Nanobody binding to an IS402-like domain protein

The starting design is a 124-residue nanobody (VHH) modelled against an insertion element IS402-like domain-containing protein from Burkholderiaceae. All structures and effects here come from computation, not experiment.

Target: MRAFARAPLFREVTDTEWQLIAPLLPELQGRVENRGRPGADARAVFNGMLWVLYSRSSWHAMPDRYPSFQTCHRRYRKWYDSGALKRVTVALSDSIGHELYELIRSRTAWYSSL

Starting nanobody: DVQLVESGGGLVQPGGSLRLSCAYSGSIGRLLLMDWYRQAPGKERELVAGIIPSSSSYADSTNYADSVKGRFTISRDSAKNTVYLQMNSLKPEDTAVYYCNALYKRGLKAYLYWGQGTQVTVSS

Predicted structure:
């Protein structure tokens, strides 16, 4: 009988982690802010996505402190399909990268070897 | 600084094969990941295949888009600083400009580089 491992602990990305991964997100590549703060919105969406993945909850259960669950789910799908999430997990390999990869794999059909 | 140079594109008949090369030069840090993307006219750029070089005792990890599984193979020759994409059983829908992409990490920063692309045309 296989022993169950402890669930990973949720936290939001640090400033250092965000600086590392922000350039890898499609909406931020080559973009210079001329009005508003797209980077701030993207970071909040990313943290909402992390909450959903780590809590293993449905998207609509996401706390109100994050952008709408429809926005976070749509961004997650775009980031998954574009390869951005793969790059993020690799860029964060010294911290949460491997853990994040496994959470995505268990939730969404990933580029598995099947 | 890092430079990526793709080569090996060309015109080929359906069912044919091509081998693309991406030579990477320069030193900015640790190479974390190399991908091949393609973009057909009027379409968005899409991931085709990727390779994650192991910096530990683990073997290299590869992945493929569903549309190319079983036909394309990505490989790396670290001694020659080159990543290859072997493309077999080519179809007209594989016609695109193919781009090499590399992700490096130096300290706490990521650096993303793109090649200029190489044209692959599959036509009878």
């Amino acid at each position: 009988m296989r022993a169950f491992a402890r669930a990973p602990l949720f936290r939001e990305v640090t400033d250092t982690e965000w600086q590392l991964i922000a350039p890898l997100l499609p909406e931020l590549q080559g973009r210079v802010e001329n009005r508003g703060r797209p980077g701030a919105d993207a970071r909040a969406v990313f943290n909402g996505m992390l909450w959903v993945l780590y809590s293993r909850s449905s998207w609509h259960a996401m706390p109100d402190r994050y952008p709408s669950f429809q926005t976070c789910h749509r961004r997650y799908r775009k980031w998954y399909d574009s390869g951005a999430l793969k790059r993020v997990t690799v860029a964060l390999s010294d911290s949460i990268g491997h853990e994040l990869y496994e959470l995505i794999r268990s939730r969404t059909a990933w580029y598995s070897s099947l | 600084d890092v430079q990526l140079v793709e080569s090996g594109g060309g015109l080929v008949q359906p069912g044919g094969s091509l081998r693309l090369s991406c030579a990477y030069s320069g030193s900015i840090g640790r190479l974390l990941l190399m991908d091949w993307y393609r973009q057909a006219p009027g379409k968005e750029r899409e991931l085709v295949a990727g390779i994650i070089p192991s910096s530990s005792s683990y073997a290299d990890s590869t992945n493929y888009a569903d549309s190319v599984k079983g036909r394309f193979t990505i490989s790396r020759d670290s001694a020659k600083n080159t990543v290859y994409l072997q493309m077999n059983s080519l179809k007209p829908e594989d016609t695109a400009v193919y781009y090499c992409n590399a992700l490096y990490k130096r300290g706490l920063k990521a650096y993303l580089y793109w090649g200029q692309g190489t044209q692959v045309t599959v036509s009878s």

Numbering runs sequentially along each chain and follows no antibody scheme. The nanobody sits against a mostly helical surface. In CDR1, R30 forms a salt bridge with target D94, while L33 packs against target R87 and D35 pairs with its charge. I52 in CDR2 lies on target K86 and V90, and framework N63 also touches K86. In CDR3, K105 and A110 rest on target L20, with K105 also forming a salt bridge to D94. All mutations below are in the nanobody.

1. K109Y/A110G underperforms the starting design in silico. Both positions are in CDR3, where K109 only grazes target L20 and A110 packs against it. Glycine removes that methyl group and makes the backbone more flexible, while tyrosine replaces a charge with a ring. The variant cannot be placed reliably on the target, and either mutation could be responsible.

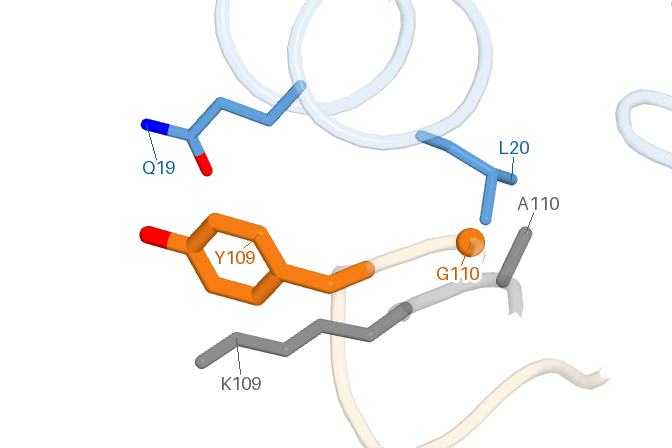
A110G and K109Y near target Q19 and L20, with old side chains in gray, new ones in orange and target residues in blue. Here and below, any dashes link polar atoms that lie close in one sampled model; the description keeps to bonds found in a majority of the models.

2. With G50Q/A110V, predicted binding is reduced. G50 in CDR2 has no consistent target contact, and A110 lies on target L20. Both mutations add bulk, so crowding is plausible, but no dependable pose emerges to show where. The starting design is kept.

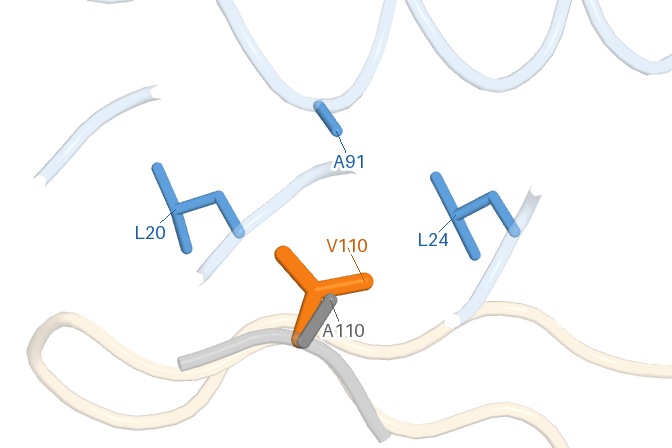
A110V beside target L20, L24 and A91.

3. K105R/A110S improves predicted binding and becomes the best design so far. R105 keeps the lysine's packing on target L20 and its salt bridge to D94. S110 hydrogen-bonds to the L20 backbone and packs on target L24, adding a polar contact with little extra bulk. The pose shifts: nanobody L33 gains target K86, L103 gains target R87 and V90, and D35 loses its salt bridge to R87. The gain cannot be assigned to either mutation alone.

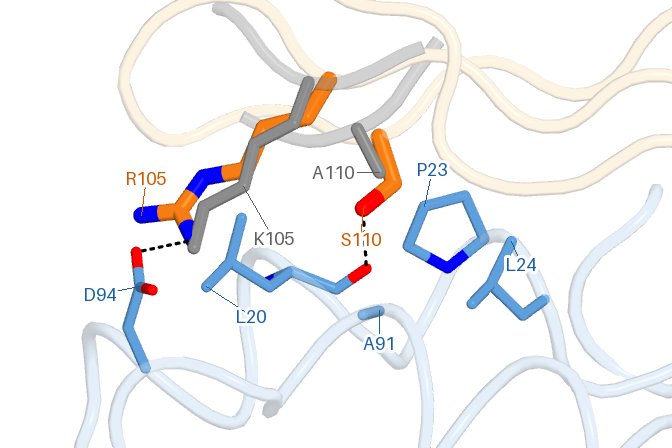
K105R and A110S with target L20, P23, L24, A91 and D94.

4. For I52H, the predicted effect is negative. In the shifted pose, this CDR2 isoleucine only brushes target V90. Histidine makes no lasting contact, and nanobody S110 loses its packing on target L24. A polar ring may suit the neighborhood of a valine less well than an aliphatic side chain does, so I52 stays.

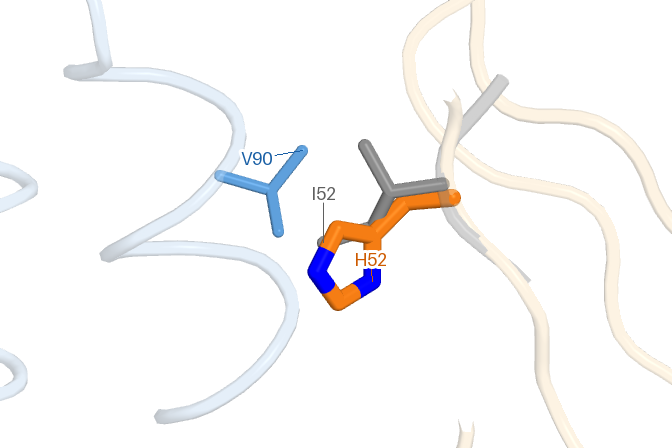
I52H near target V90.

5. Computed binding goes down with L112Q. The CDR3 leucine packs on target R87, whereas glutamine hydrogen-bonds to it. Elsewhere, nanobody D35 regains its salt bridge to R87, I52 packs on target K86, and Y58 hydrogen-bonds to the backbone of target T89. Against this, the nanobody loses L33 packing on K86, L103 packing on V90 and the hydrogen bond from Y37 to R87. The new contacts apparently do not repay those lost, and L112 is retained.

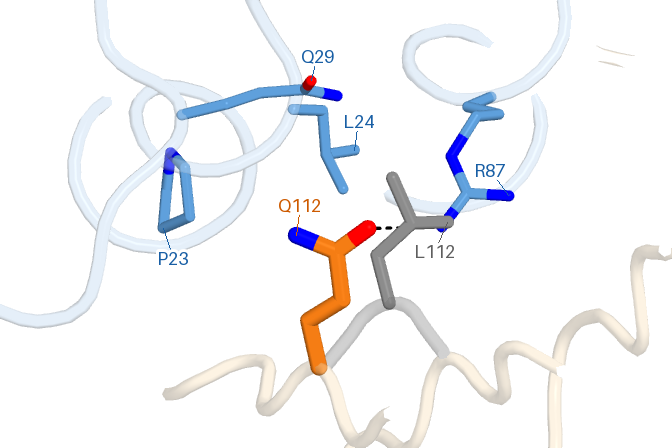
L112Q among target P23, L24, Q29 and R87.

6. L33W/S110W underperforms the best design so far by a wide margin in silico. L33 in CDR1 packs across target K86, R87 and V90, and S110 supplies the hydrogen bond to the target L20 backbone. Tryptophan is much larger than either and may not fit these close contacts. With no trustworthy pose for the variant, the two effects cannot be separated.

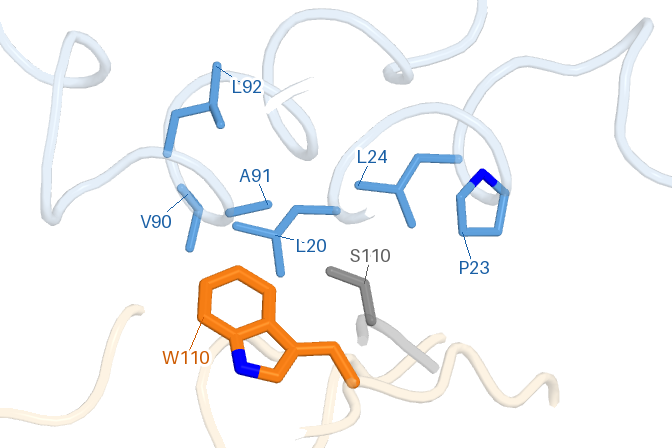
S110W, laid onto the earlier design's pose, with target L20, P23, L24, V90, A91 and L92.

7. N101D/L108V sharply reduces predicted binding. In CDR3, N101 lightly touches target R87, and L108 skims target T16, Q19 and L20. Aspartate might be expected to pair with the arginine, but the variant has no reliable pose in which to see this. Such faint starting contacts do not explain the size of the loss, and neither mutation is kept.

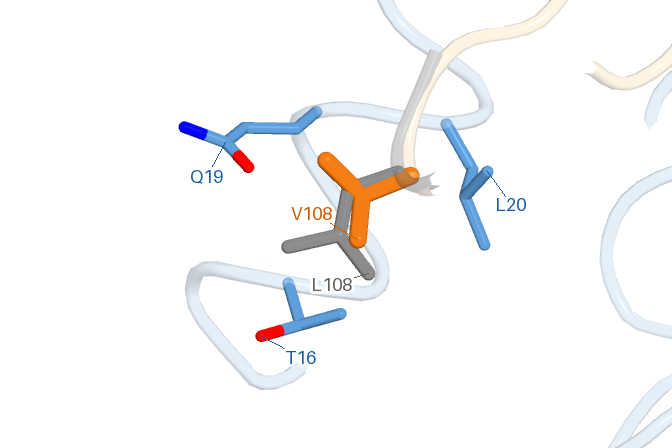
L108V near target T16, Q19 and L20.

8. G50E has a strongly negative predicted effect. G50 now lies just within reach of target K86, yet placing an opposite charge there leaves the complex without a well-defined pose. Together with the glutamine in variant 2, this suggests that position 50 has little room for a long side chain, or that the local backbone needs glycine.

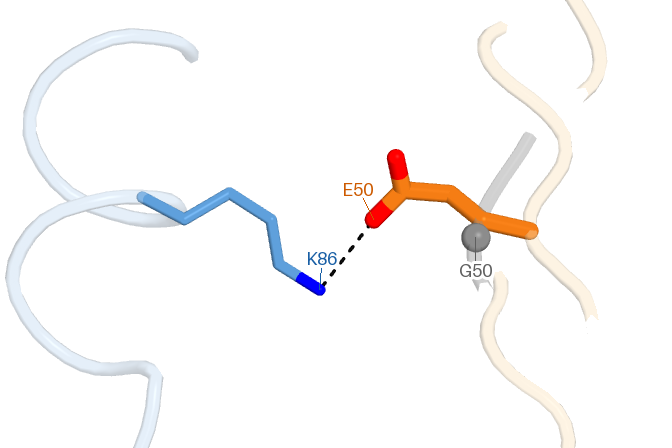
G50E next to target K86.

9. Computed binding goes up with S55R/Y58G, and both CDR2 mutations are carried forward. S55 has no regular contact with the target, but the longer, positively charged arginine reaches target D94 and forms a salt bridge. Position 58 makes no steady contact as either tyrosine or glycine. The salt bridge is the likeliest explanation, although an effect of glycine on the loop cannot be excluded.

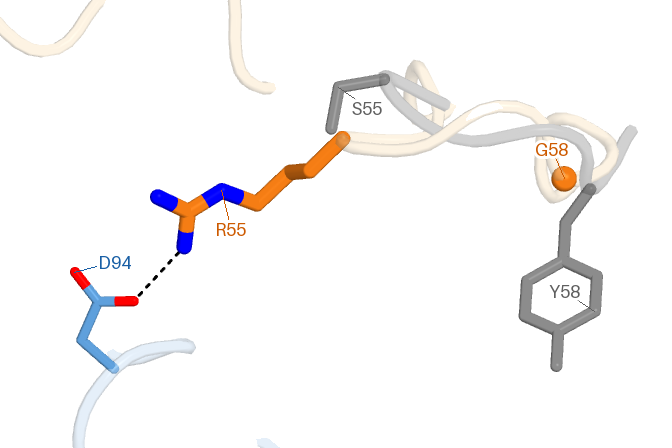
S55R and Y58G with target D94.

10. With L32A/S110Y, the predicted effect is negative. L32 in CDR1 packs on target V90, which alanine scarcely reaches. Y110 gives up the serine's hydrogen bond to the target L20 backbone, instead packing on L20 and A91 and bonding to the V90 backbone. Nanobody L33 also loses V90, and R105 loses its packing on L20. The ring's new contacts seem not to offset these losses, so variant 9 remains the best design so far.

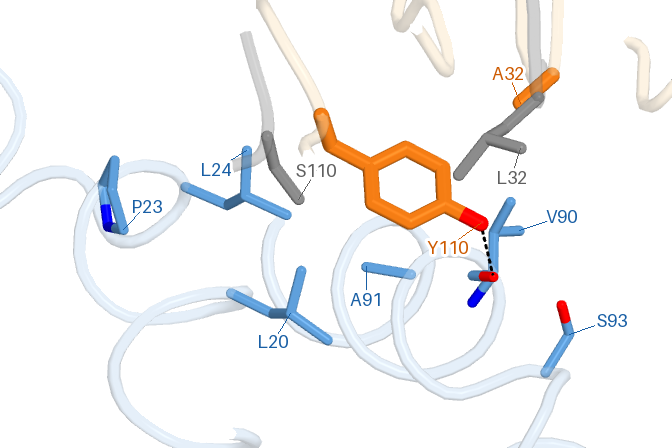
S110Y and L32A with target L20, P23, L24, V90, A91 and S93.

11. Predicted binding falls steeply for L33A/S110N. Alanine removes most of the side chain that covers target K86, R87 and V90. Asparagine can donate a hydrogen bond, but it is larger than serine and may not meet the target L20 backbone in the same way. The variant's placement is uncertain, and either change could account for the drop.

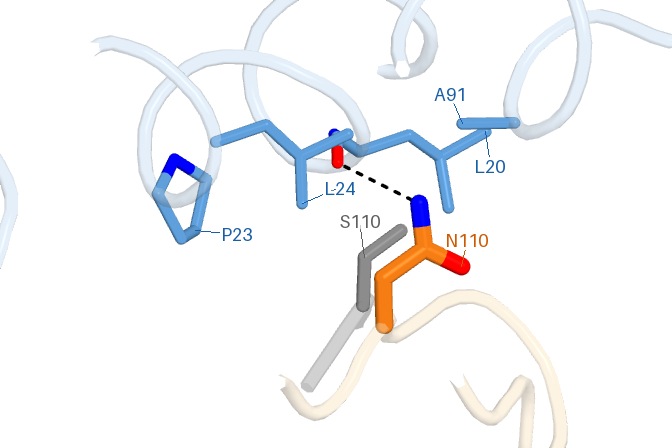
S110N beside target L20, P23, L24 and A91.

12. N101Y greatly underperforms in silico. The asparagine has only a marginal contact with target R87, and the tyrosine variant yields no credible pose. Both replacements tried here, aspartate and tyrosine, occur in variants with large losses. N101 may therefore support the shape of CDR3, though its target contacts cannot establish that.

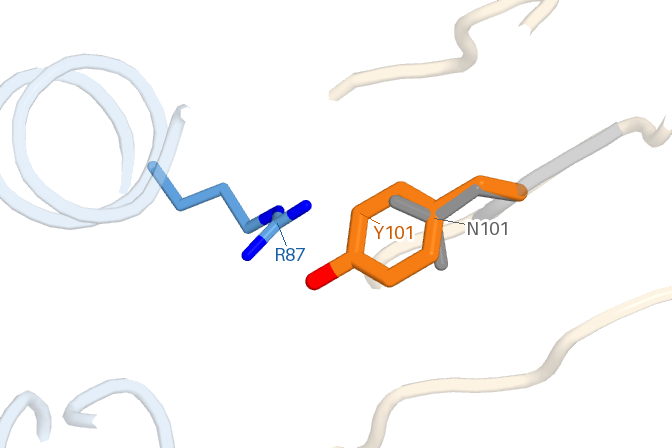
N101Y, laid onto the earlier design's pose, near target R87.

13. L112W lowers computed binding. Leucine packs on both target L24 and R87. Tryptophan keeps L24, packs on target L20 and hydrogen-bonds to its backbone, but leaves R87, and the nanobody adopts a different pose. Leucine's size and shape seem better suited to spanning L24 and R87, and it is kept.

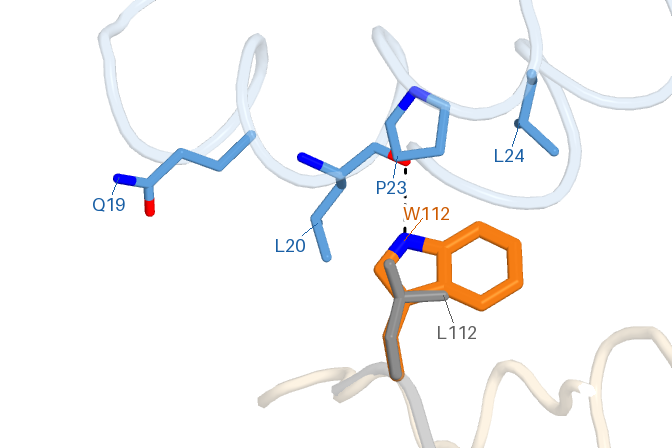
L112W with target Q19, L20, P23 and L24, the old binder laid onto the new pose.

14. L108N outperforms variant 9 in silico and becomes the best design so far. The leucine only glances off target T16, Q19 and L20, whereas asparagine settles against T16. A compact polar amide may suit the threonine better than a loosely held hydrophobic group does. The new contact is packing, with no hydrogen bond evident.

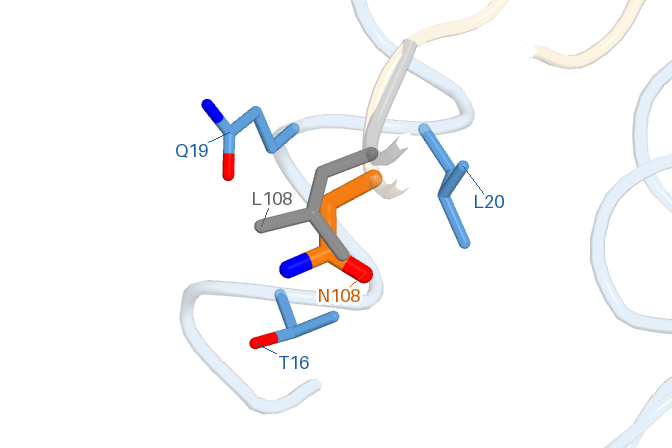
L108N near target T16, Q19 and L20.

15. L112Q, now made on the design carrying N108, strongly reduces predicted binding. Glutamine retains the leucine's packing on target L24 and R87 and adds a hydrogen bond to R87, so the contacts alone do not explain the drop. One possibility, consistent with variant 5, is that the cost of stripping water from the amide exceeds the value of its bond. L112 stays.

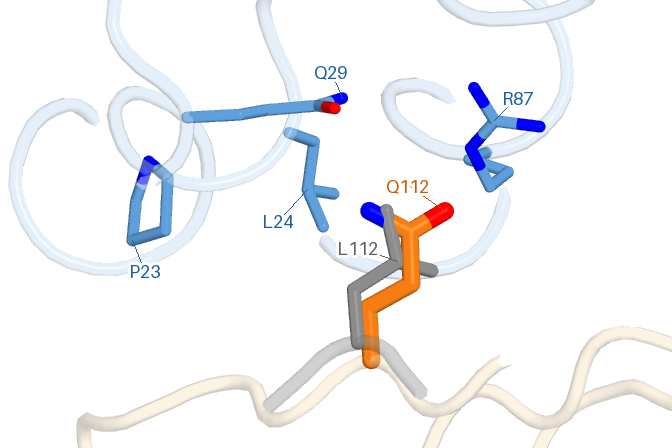
L112Q with target P23, L24, Q29 and R87.

16. The predicted effect of N108D/S110A is large and negative. D108 still packs on target T16 but introduces a negative charge. A110 packs on target L20 but lacks the hydroxyl that bonds to its backbone. Losing that bond is a plausible cause, though the charge may also contribute, and both mutations are dropped.

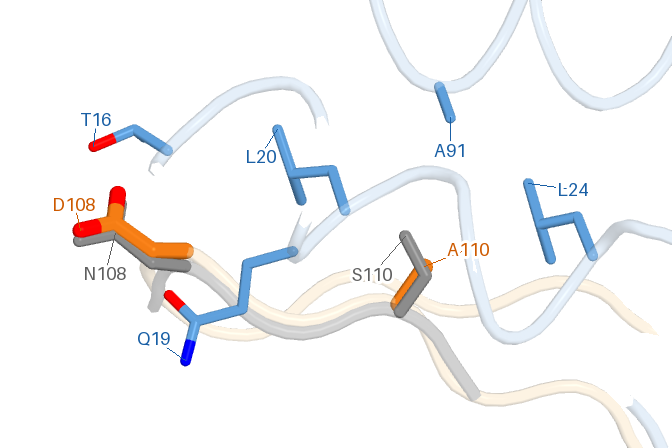
S110A and N108D with target T16, Q19, L20, L24 and A91.

17. Computed binding goes down sharply with S110V. Valine packs on target L20 and L24 but cannot make the serine's side-chain hydrogen bond to the L20 backbone. As a single mutation, it shows that position 110 matters in its own right. Taken with the other replacements, it suggests that this spot favors a small hydroxyl-bearing side chain over extra hydrophobic surface.

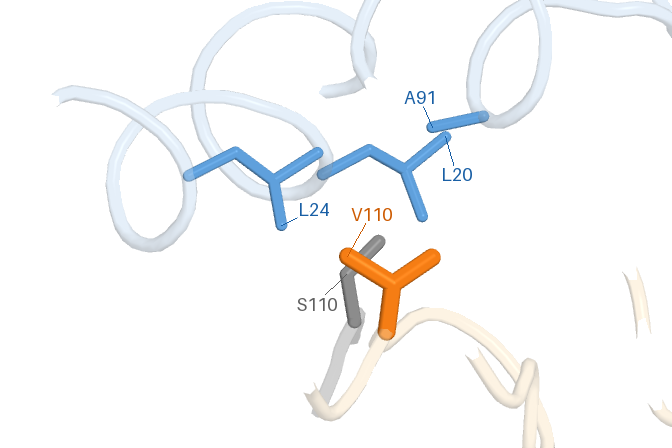
S110V beside target L20, L24 and A91.

18. N108G underperforms the best design so far in silico. Glycine loses the packing on target T16 and has only a slight contact with L20. Nanobody I52 gains packing on target V90, and R105 gains a hydrogen bond to the backbone of target A91, but these apparently do not compensate. Asparagine's advantage over leucine thus seems to involve more than removing bulk.

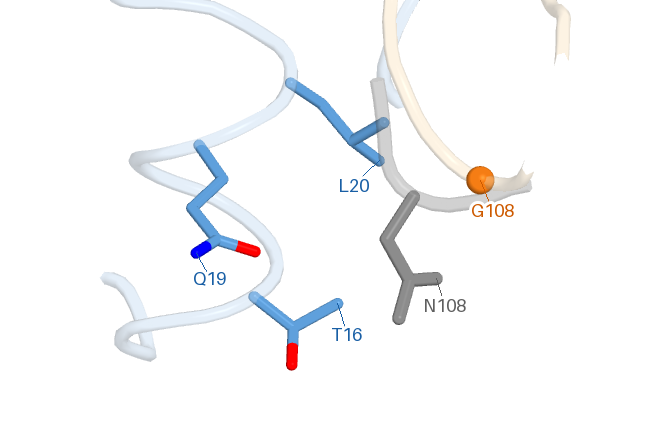
N108G near target T16, Q19 and L20.

The best design overall is variant 14, carrying S55R/Y58G/K105R/L108N/A110S. Its predicted binding is greatly improved over the start, and its interface is modelled with confidence.

Final nanobody: DVQLVESGGGLVQPGGSLRLSCAYSGSIGRLLLMDWYRQAPGKERELVAGIIPSRSSGADSTNYADSVKGRFTISRDSAKNTVYLQMNSLKPEDTAVYYCNALYRRGNKSYLYWGQGTQVTVSS

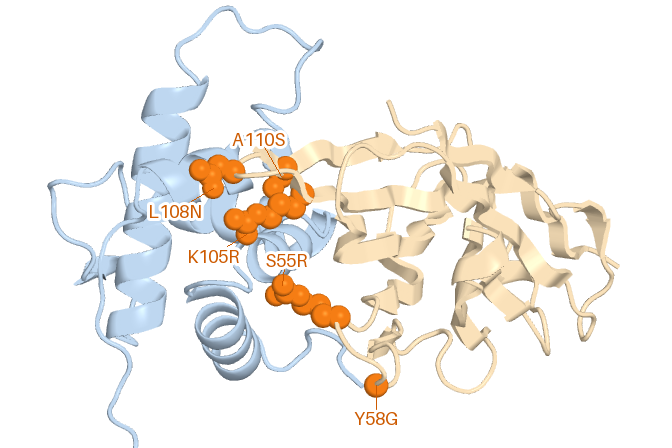
The final complex, with the target in pale blue, the nanobody in pale orange and the side chains that differ from the start as orange spheres.

The predictions favor a binder that covers the target's helical surface with medium-sized aliphatic side chains. Nanobody L32, L33, L103 and L112 together pack on target L24, K86, R87 and V90, while framework L47 adds packing on K86. Polar partners complete this patch: nanobody D35 forms a salt bridge with K86, N63 hydrogen-bonds to K86 and packs on target L114, and Y37 hydrogen-bonds to R87.

Target D94, in a loop, is best served in these models by long, positively charged side chains, here R55 and R105, the latter also lying on target L20. The L20 backbone favors serine at nanobody position 110, and target T16 favors a compact, neutral polar residue such as asparagine at 108.

The predictions argue against long side chains at G50, histidine at I52, replacing N101 with aspartate or tyrosine, and glutamine or tryptophan at L112. They also favor keeping S110 and the leucines at 32 and 33, although those leucines were changed only alongside position 110. An acidic residue near target K86 or R87, or an extra hydrogen bond, is not enough by itself to improve predicted binding.